# Designing a nanobody against a Rothia Tat pathway signal sequence domain protein

A helical surface that mixes charged and nonpolar side chains poses an awkward chemical problem. A binder has to cover the nonpolar patches closely without stripping water from charges that it cannot pair. This was the problem presented by a Tat pathway signal sequence domain protein from Rothia, whose sequence here may represent a single domain.

Target sequence: MTELGTSRRRFLRAAAVGIPAAGALAVGSTLTAPAANAAQASSTPSNQNQNPEAQGAATNAQYLSEKAKNFHILLDMYKQAGDAVDATQLTQEAQRIRGAADESNSPFPSRPVSWAGVQLERDRMQLAAKINYAAMRAEELADERTRAGGGVPQGRDAVRQAAQRRVIYRVLSSASRDTDALVTKLENLAKGR

Starting nanobody (VHH): QVQLVESGGGLVQAGDSLRLSCAASGRTFSIEAMGWFRQAPGKERERVASILSDGSITDYADSVKGRFTISRDNAKRTLYLQMNTLKPEDTAVYYCAAFRDFSFKYWGQGTQVTVSS

Residues are numbered sequentially along each chain, not by an antibody scheme. All structures came from computation, as did every verdict on whether a change strengthened, weakened or maintained binding; nothing was measured.

On the target's helices, Tyr133, Met136, Val167 and Val171 offered nonpolar surface among the charges of Lys130, Arg137, Glu140 and Arg170. The nanobody met this face with its three binding loops, CDR1 to CDR3, and some framework residues. Each variant was made from the best design so far, called the current lead, and compared with it.

## 1. D101N

The D101N swap in CDR3 left predicted binding essentially unchanged. Neither the binder's Asp101 nor the neutral asparagine replacing it held a steady contact with the target. The binder settled somewhat differently, but removing the charge brought no evident benefit here, and the starting design remained the current lead.

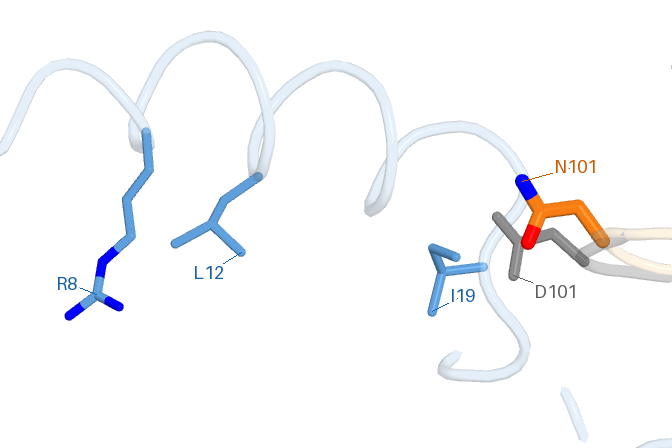
D101N near target Arg8, Leu12 and Ile19, with the old side chain gray, the new one orange and target residues blue. The close-ups each come from a single predicted structure, whose polar contacts are dashed; the text follows the consensus of the predictions, so the two can differ.

## 2. F29S

With F29S in CDR1, the variant was predicted to bind about as well as the current lead. The binder's Phe29 had rested against target Arg122 and made a backbone hydrogen bond to target Gln126. Serine kept neither, and the binder repositioned. Those contacts were apparently dispensable, but the swap was not adopted.

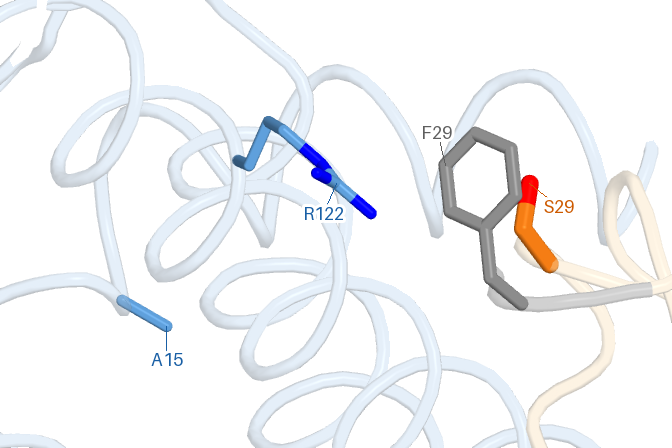
F29S with target Ala15 and Arg122.

## 3. F104I

F104I, in CDR3, was predicted to diminish binding. The binder's Phe104 had lain against target Tyr133 and Met136, and with isoleucine the complex could not be modelled reliably. Both side chains are hydrophobic, but a flat ring probably covered this aromatic and sulfur-containing patch better than a shorter, branched group could. Phe104 stayed.

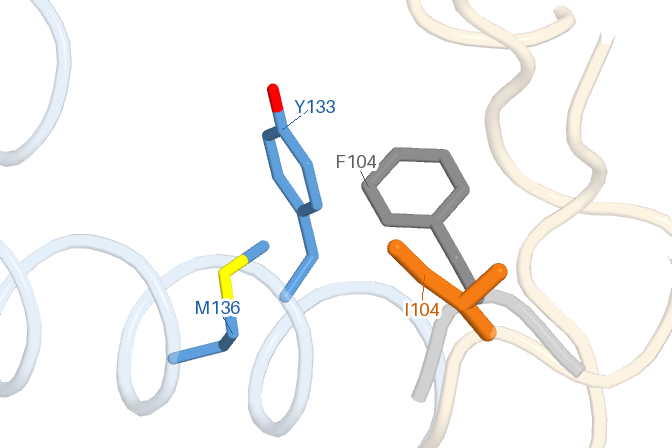
F104I with target Tyr133 and Met136, the variant superimposed on the earlier design's pose.

## 4. R100K

R100K was computed to be neutral. This CDR3 swap preserved the positive charge, and neither arginine nor lysine engaged the target steadily. The guanidinium group seemed to have no special role at binder position 100, and the current lead was unchanged.

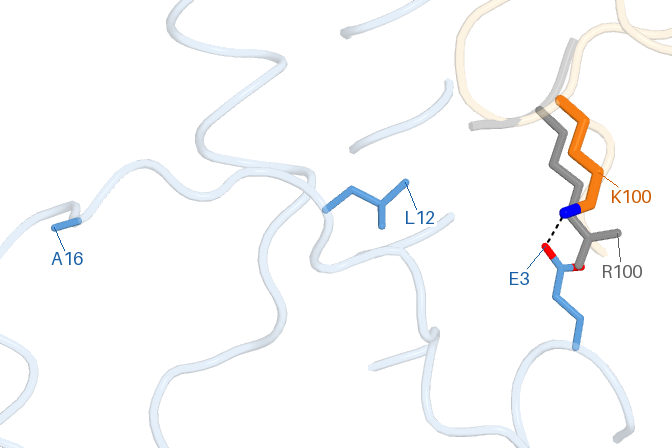
R100K with target Glu3, Leu12 and Ala16.

## 5. F29Y

The F29Y variant was neither a better nor a poorer predicted binder. Despite keeping an aromatic ring in CDR1, it lost the contacts with target Arg122 and Gln126 as the binder moved. Serine and tyrosine had thus given the same result, suggesting that binder position 29 contributed little. The swap was set aside.

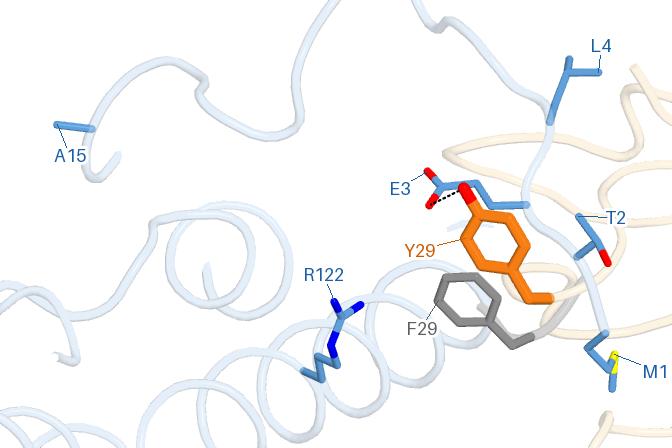
F29Y with target residues including Leu4, Ala15 and Arg122.

## 6. D59I

D59I, in CDR2, was predicted to diminish binding sharply. The binder's Asp59 had formed a salt bridge with target Arg137 while touching target Val167. The variant yielded no trustworthy binding arrangement and was dropped. Isoleucine might seem a good neighbor for valine, but it cannot pair with arginine. The charge probably mattered all the more because the binder's own framework Arg47 also lay close to target Arg137.

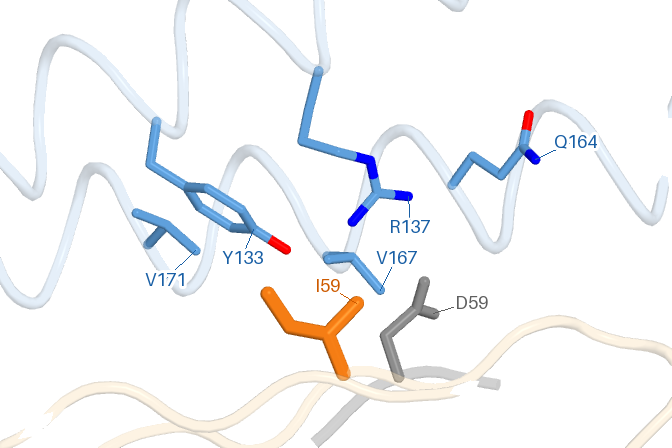
D59I with target Tyr133, Arg137, Gln164, Val167 and Val171.

## 7. F102L

The F102L variant was predicted to bind more weakly. In CDR3, the binder's Phe102 had leaned on target Asn105 and Asn132, whereas leucine left the placement of the binder uncertain. An aromatic face can lie against flat amide groups, and the smaller leucine may have been a poor substitute. The current lead kept its phenylalanine.

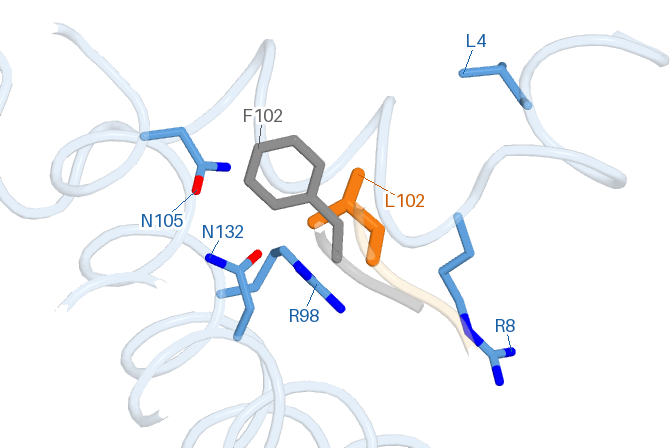
F102L with target residues including Arg98, Asn105 and Asn132.

## 8. S50D and L52A

Together, the CDR2 swaps S50D and L52A were computed to be strongly unfavorable. The binder's Ser50 had hydrogen-bonded to target Tyr133, and its Leu52 had nestled against the same residue. No dependable complex emerged for the variant. Aspartate may have placed a charge in a sheltered spot, while alanine removed nonpolar cover, but the damage could not be assigned to either alone. Neither was kept.

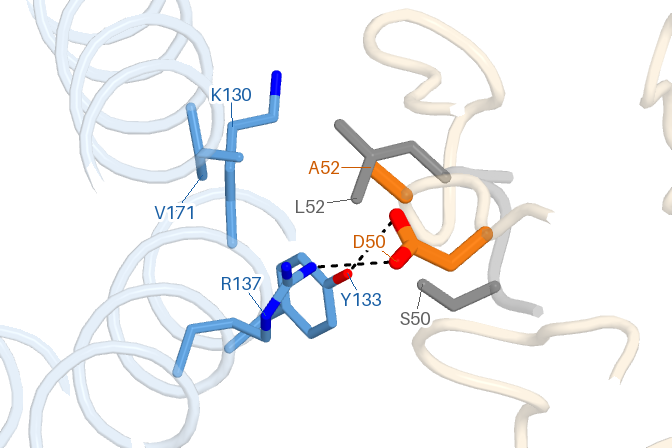
S50D and L52A with target Lys130, Tyr133, Arg137 and Val171.

## 9. S103K

S103K, in CDR3, was predicted to boost binding. Neither serine nor lysine at binder position 103 made a steady target contact, but the binder reseated itself. Its Ile31 now met target Gln126 and its Leu52 reached target Val171. Meanwhile, its Phe29 no longer rested on target Arg122, nor its Glu32 on target Ala129.

The benefit therefore seemed indirect, perhaps arising from loop shape or overall charge; the contacts did not settle which. This variant became the current lead.

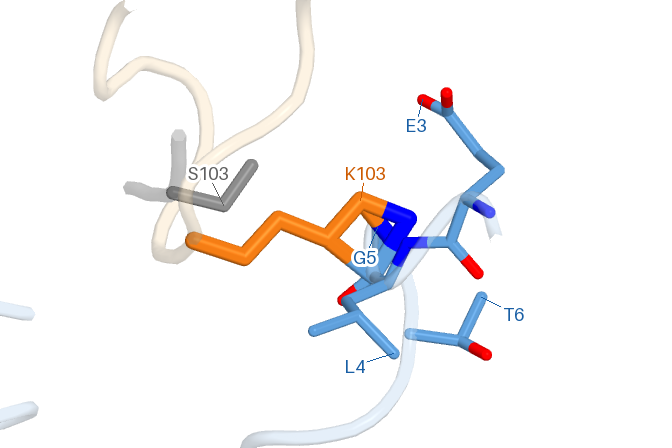
S103K with target Glu3, Leu4, Gly5 and Thr6.

## 10. D59I with Lys103 present

Made on the current lead, D59I gave a much poorer predicted binder. The binder's Asp59 had still been paired with target Arg137 and in touch with target Val167, and isoleucine again left no credible model of the complex. The same result in a second background strengthened the inference that this position needed an acid. The swap was discarded.

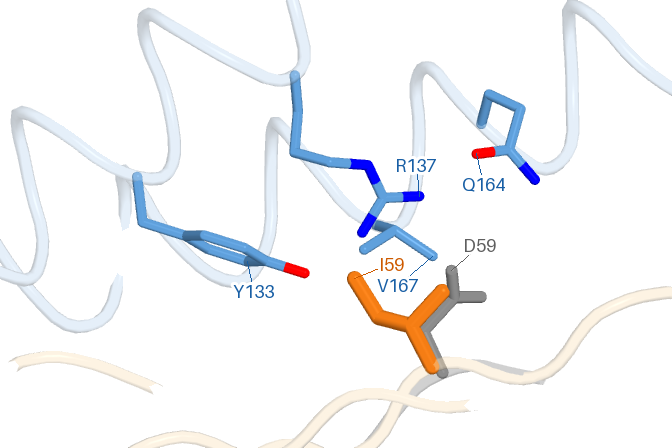
D59I with target Tyr133, Arg137, Gln164 and Val167, the variant overlaid on the earlier design's pose.

## 11. L52V and D54E

The CDR2 pair L52V and D54E made no appreciable difference to predicted binding. At binder position 52, valine retained leucine's contacts with target Lys130 and Tyr133 but fell short of target Val171. The binder's Asp54 had formed a salt bridge with target Lys130 while lying near the like-charged target Asp178; glutamate did neither.

As the binder adjusted, its Glu32 met target Gln126 and Ala129, its Asp59 hydrogen-bonded to target Gln164, and its Ile31 left target Gln126. Gains and losses may have cancelled, so a lost salt bridge need not be costly. The current lead stood.

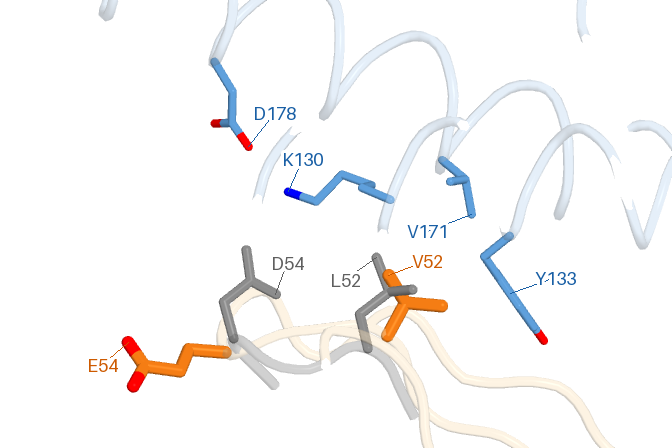
L52V and D54E with target Lys130, Tyr133, Val171 and Asp178.

## 12. D101N with Lys103 present

On the current lead, D101N was predicted to boost binding greatly. The binder's Asp101 had only grazed target Gly5, and asparagine had no steady partner. The new contacts belonged to its neighbor, binder Phe102, which now lay against target Arg98, Ala101 and Ala135.

Removing the charge may have let CDR3 seat this ring more fully. Because the same swap had been neutral in the starting design, its predicted benefit appeared to depend on binder Lys103. The variant carrying both became the current lead.

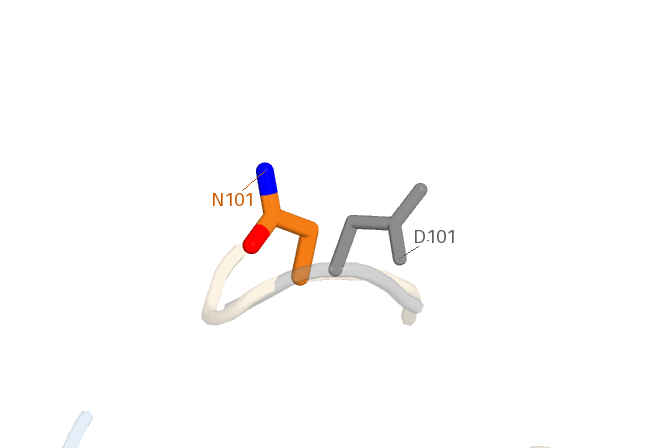
D101N, with no target residue near enough to be drawn.

## 13. K103R

K103R preserved predicted binding at about the same level. The binder's Lys103 had no steady target contact, and arginine merely brushed target Met136 as the binder changed position. Either positive side chain seemed acceptable at this CDR3 position, consistent with an indirect role. Lysine was retained.

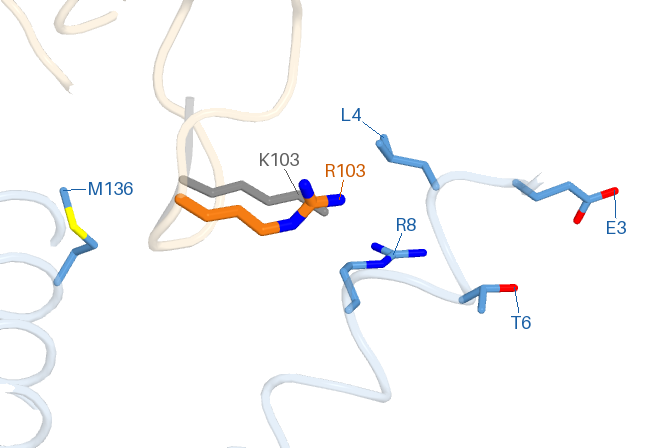
K103R with target residues including Glu3, Arg8 and Met136.

## 14. F99Y

The F99Y variant was predicted to bind far more weakly. In CDR3, the binder's Phe99 had fitted against target Asn132, Tyr133 and Met136, and with tyrosine no bound arrangement could be trusted. The only addition was a hydroxyl group, which may have lacked either room or a hydrogen-bond partner in this snug spot. Phe99 stayed.

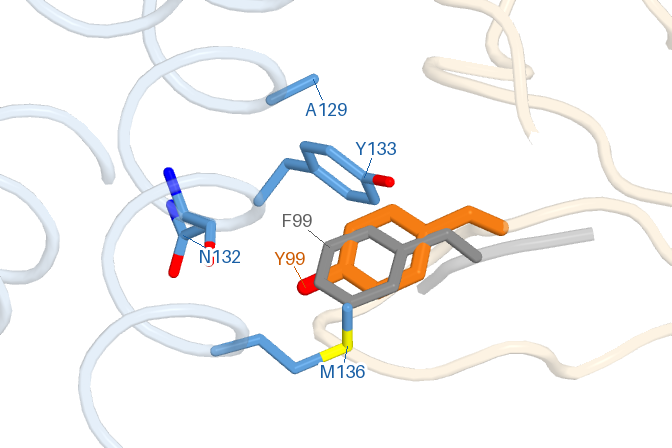
F99Y with target Ala129, Asn132, Tyr133 and Met136.

## 15. I57L

I57L, in CDR2, was computed to be highly unfavorable. Both isoleucine and leucine at binder position 57 lay against target Arg170 and Val171, so the contacts did not explain the loss. Moving the side chain's branch point may have altered the fit or the local backbone preference. The swap was rejected.

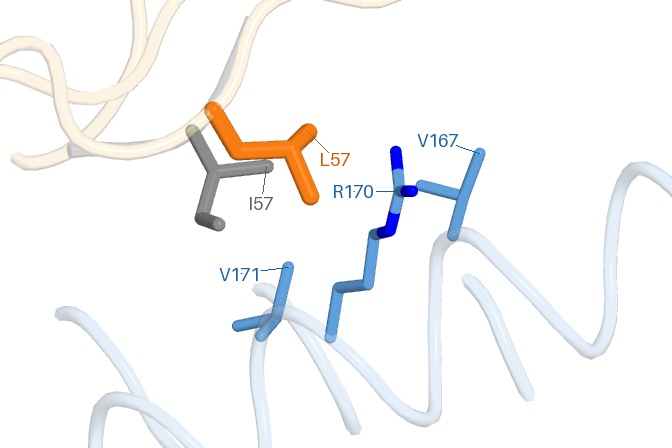
I57L with target Val167, Arg170 and Val171.

## 16. D59W and F102T

Combining D59W in CDR2 with F102T in CDR3 gave a far poorer predicted binder. Tryptophan replaced the acid that had paired with target Arg137 beside target Val167. Threonine replaced the ring that had spanned target Arg98, Ala101, Asn132 and Ala135. The resulting complex was too uncertain to interpret. Earlier single swaps made both changes suspect, but their shares could not be separated, and neither was carried forward.

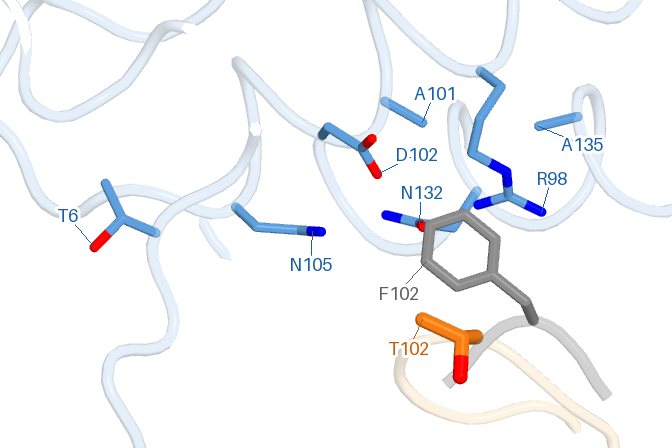
F102T with target residues including Arg98, Ala101, Asn132 and Ala135.

## 17. F29S and D59E

With F29S in CDR1 and D59E in CDR2, the variant was predicted to bind more tightly. Binder position 29 had no steady contact before or after. The binder's Glu59 preserved the salt bridge to target Arg137 and the contact with target Val167, and added a hydrogen bond to target Tyr133. Elsewhere, binder Glu32 rested against target Ala129 and hydrogen-bonded to target Asn132, while binder Ser56 hydrogen-bonded to target Lys130.

Glutamate's extra methylene plausibly extended the acid's reach without sacrificing charge. However, D59E was never tried alone, and F29S had been neutral only in an earlier background, so the credit belonged to the pair. Both were kept.

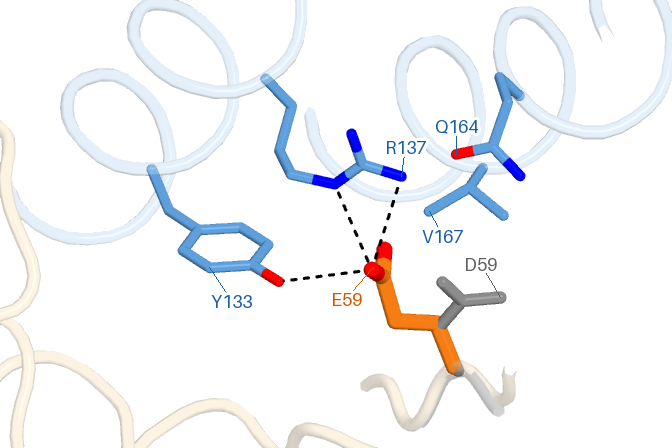
D59E with target Tyr133, Arg137, Gln164 and Val167.

## The resulting design

That variant was the best overall. Carrying F29S, D59E, D101N and S103K, it was a far better predicted binder than the starting nanobody, and its interface was modelled with confidence.

Final sequence: QVQLVESGGGLVQAGDSLRLSCAASGRTSSIEAMGWFRQAPGKERERVASILSDGSITEYADSVKGRFTISRDNAKRTLYLQMNTLKPEDTAVYYCAAFRNFKFKYWGQGTQVTVSS

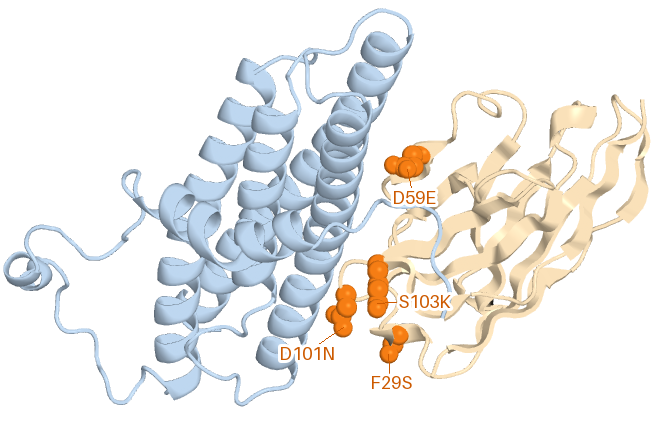
The whole final complex, with the target pale blue, the binder pale orange and side chains that differ from the start as orange spheres.

## What this target wants from a binder

The predictions favored a close, largely nonpolar enclosure of target Tyr133, supplied by binder Ala33, Leu52, Phe99 and Phe104, with hydrogen bonds from binder Ser50 and Glu59. Phenylalanine was preferred at binder positions 99 and 104, beside target Met136, and at 102, against target Arg98, Ala101, Asn132 and Ala135. Isoleucine was preferred at binder position 57, against target Arg170 and Val171.

Among the charges, the predictions favored an acid at binder position 59 facing target Arg137, with glutamate in the best design. The salt bridge from binder Asp54 to target Lys130 looked more negotiable, and that from binder Arg47 to target Glu140 went untested. In CDR3, neutral Asn101 together with positive Lys103 or Arg103 was favored, although none held the target steadily. Binder positions 29 and 100 tolerated the swaps tried.

The changes to avoid, on these predictions, were a nonpolar residue at binder position 59, smaller nonaromatic side chains at 102 or 104, and the S50D and L52A combination. Even tyrosine at 99 and leucine at 57 were disfavored, so chemical similarity alone was a poor guide at the center of this interface.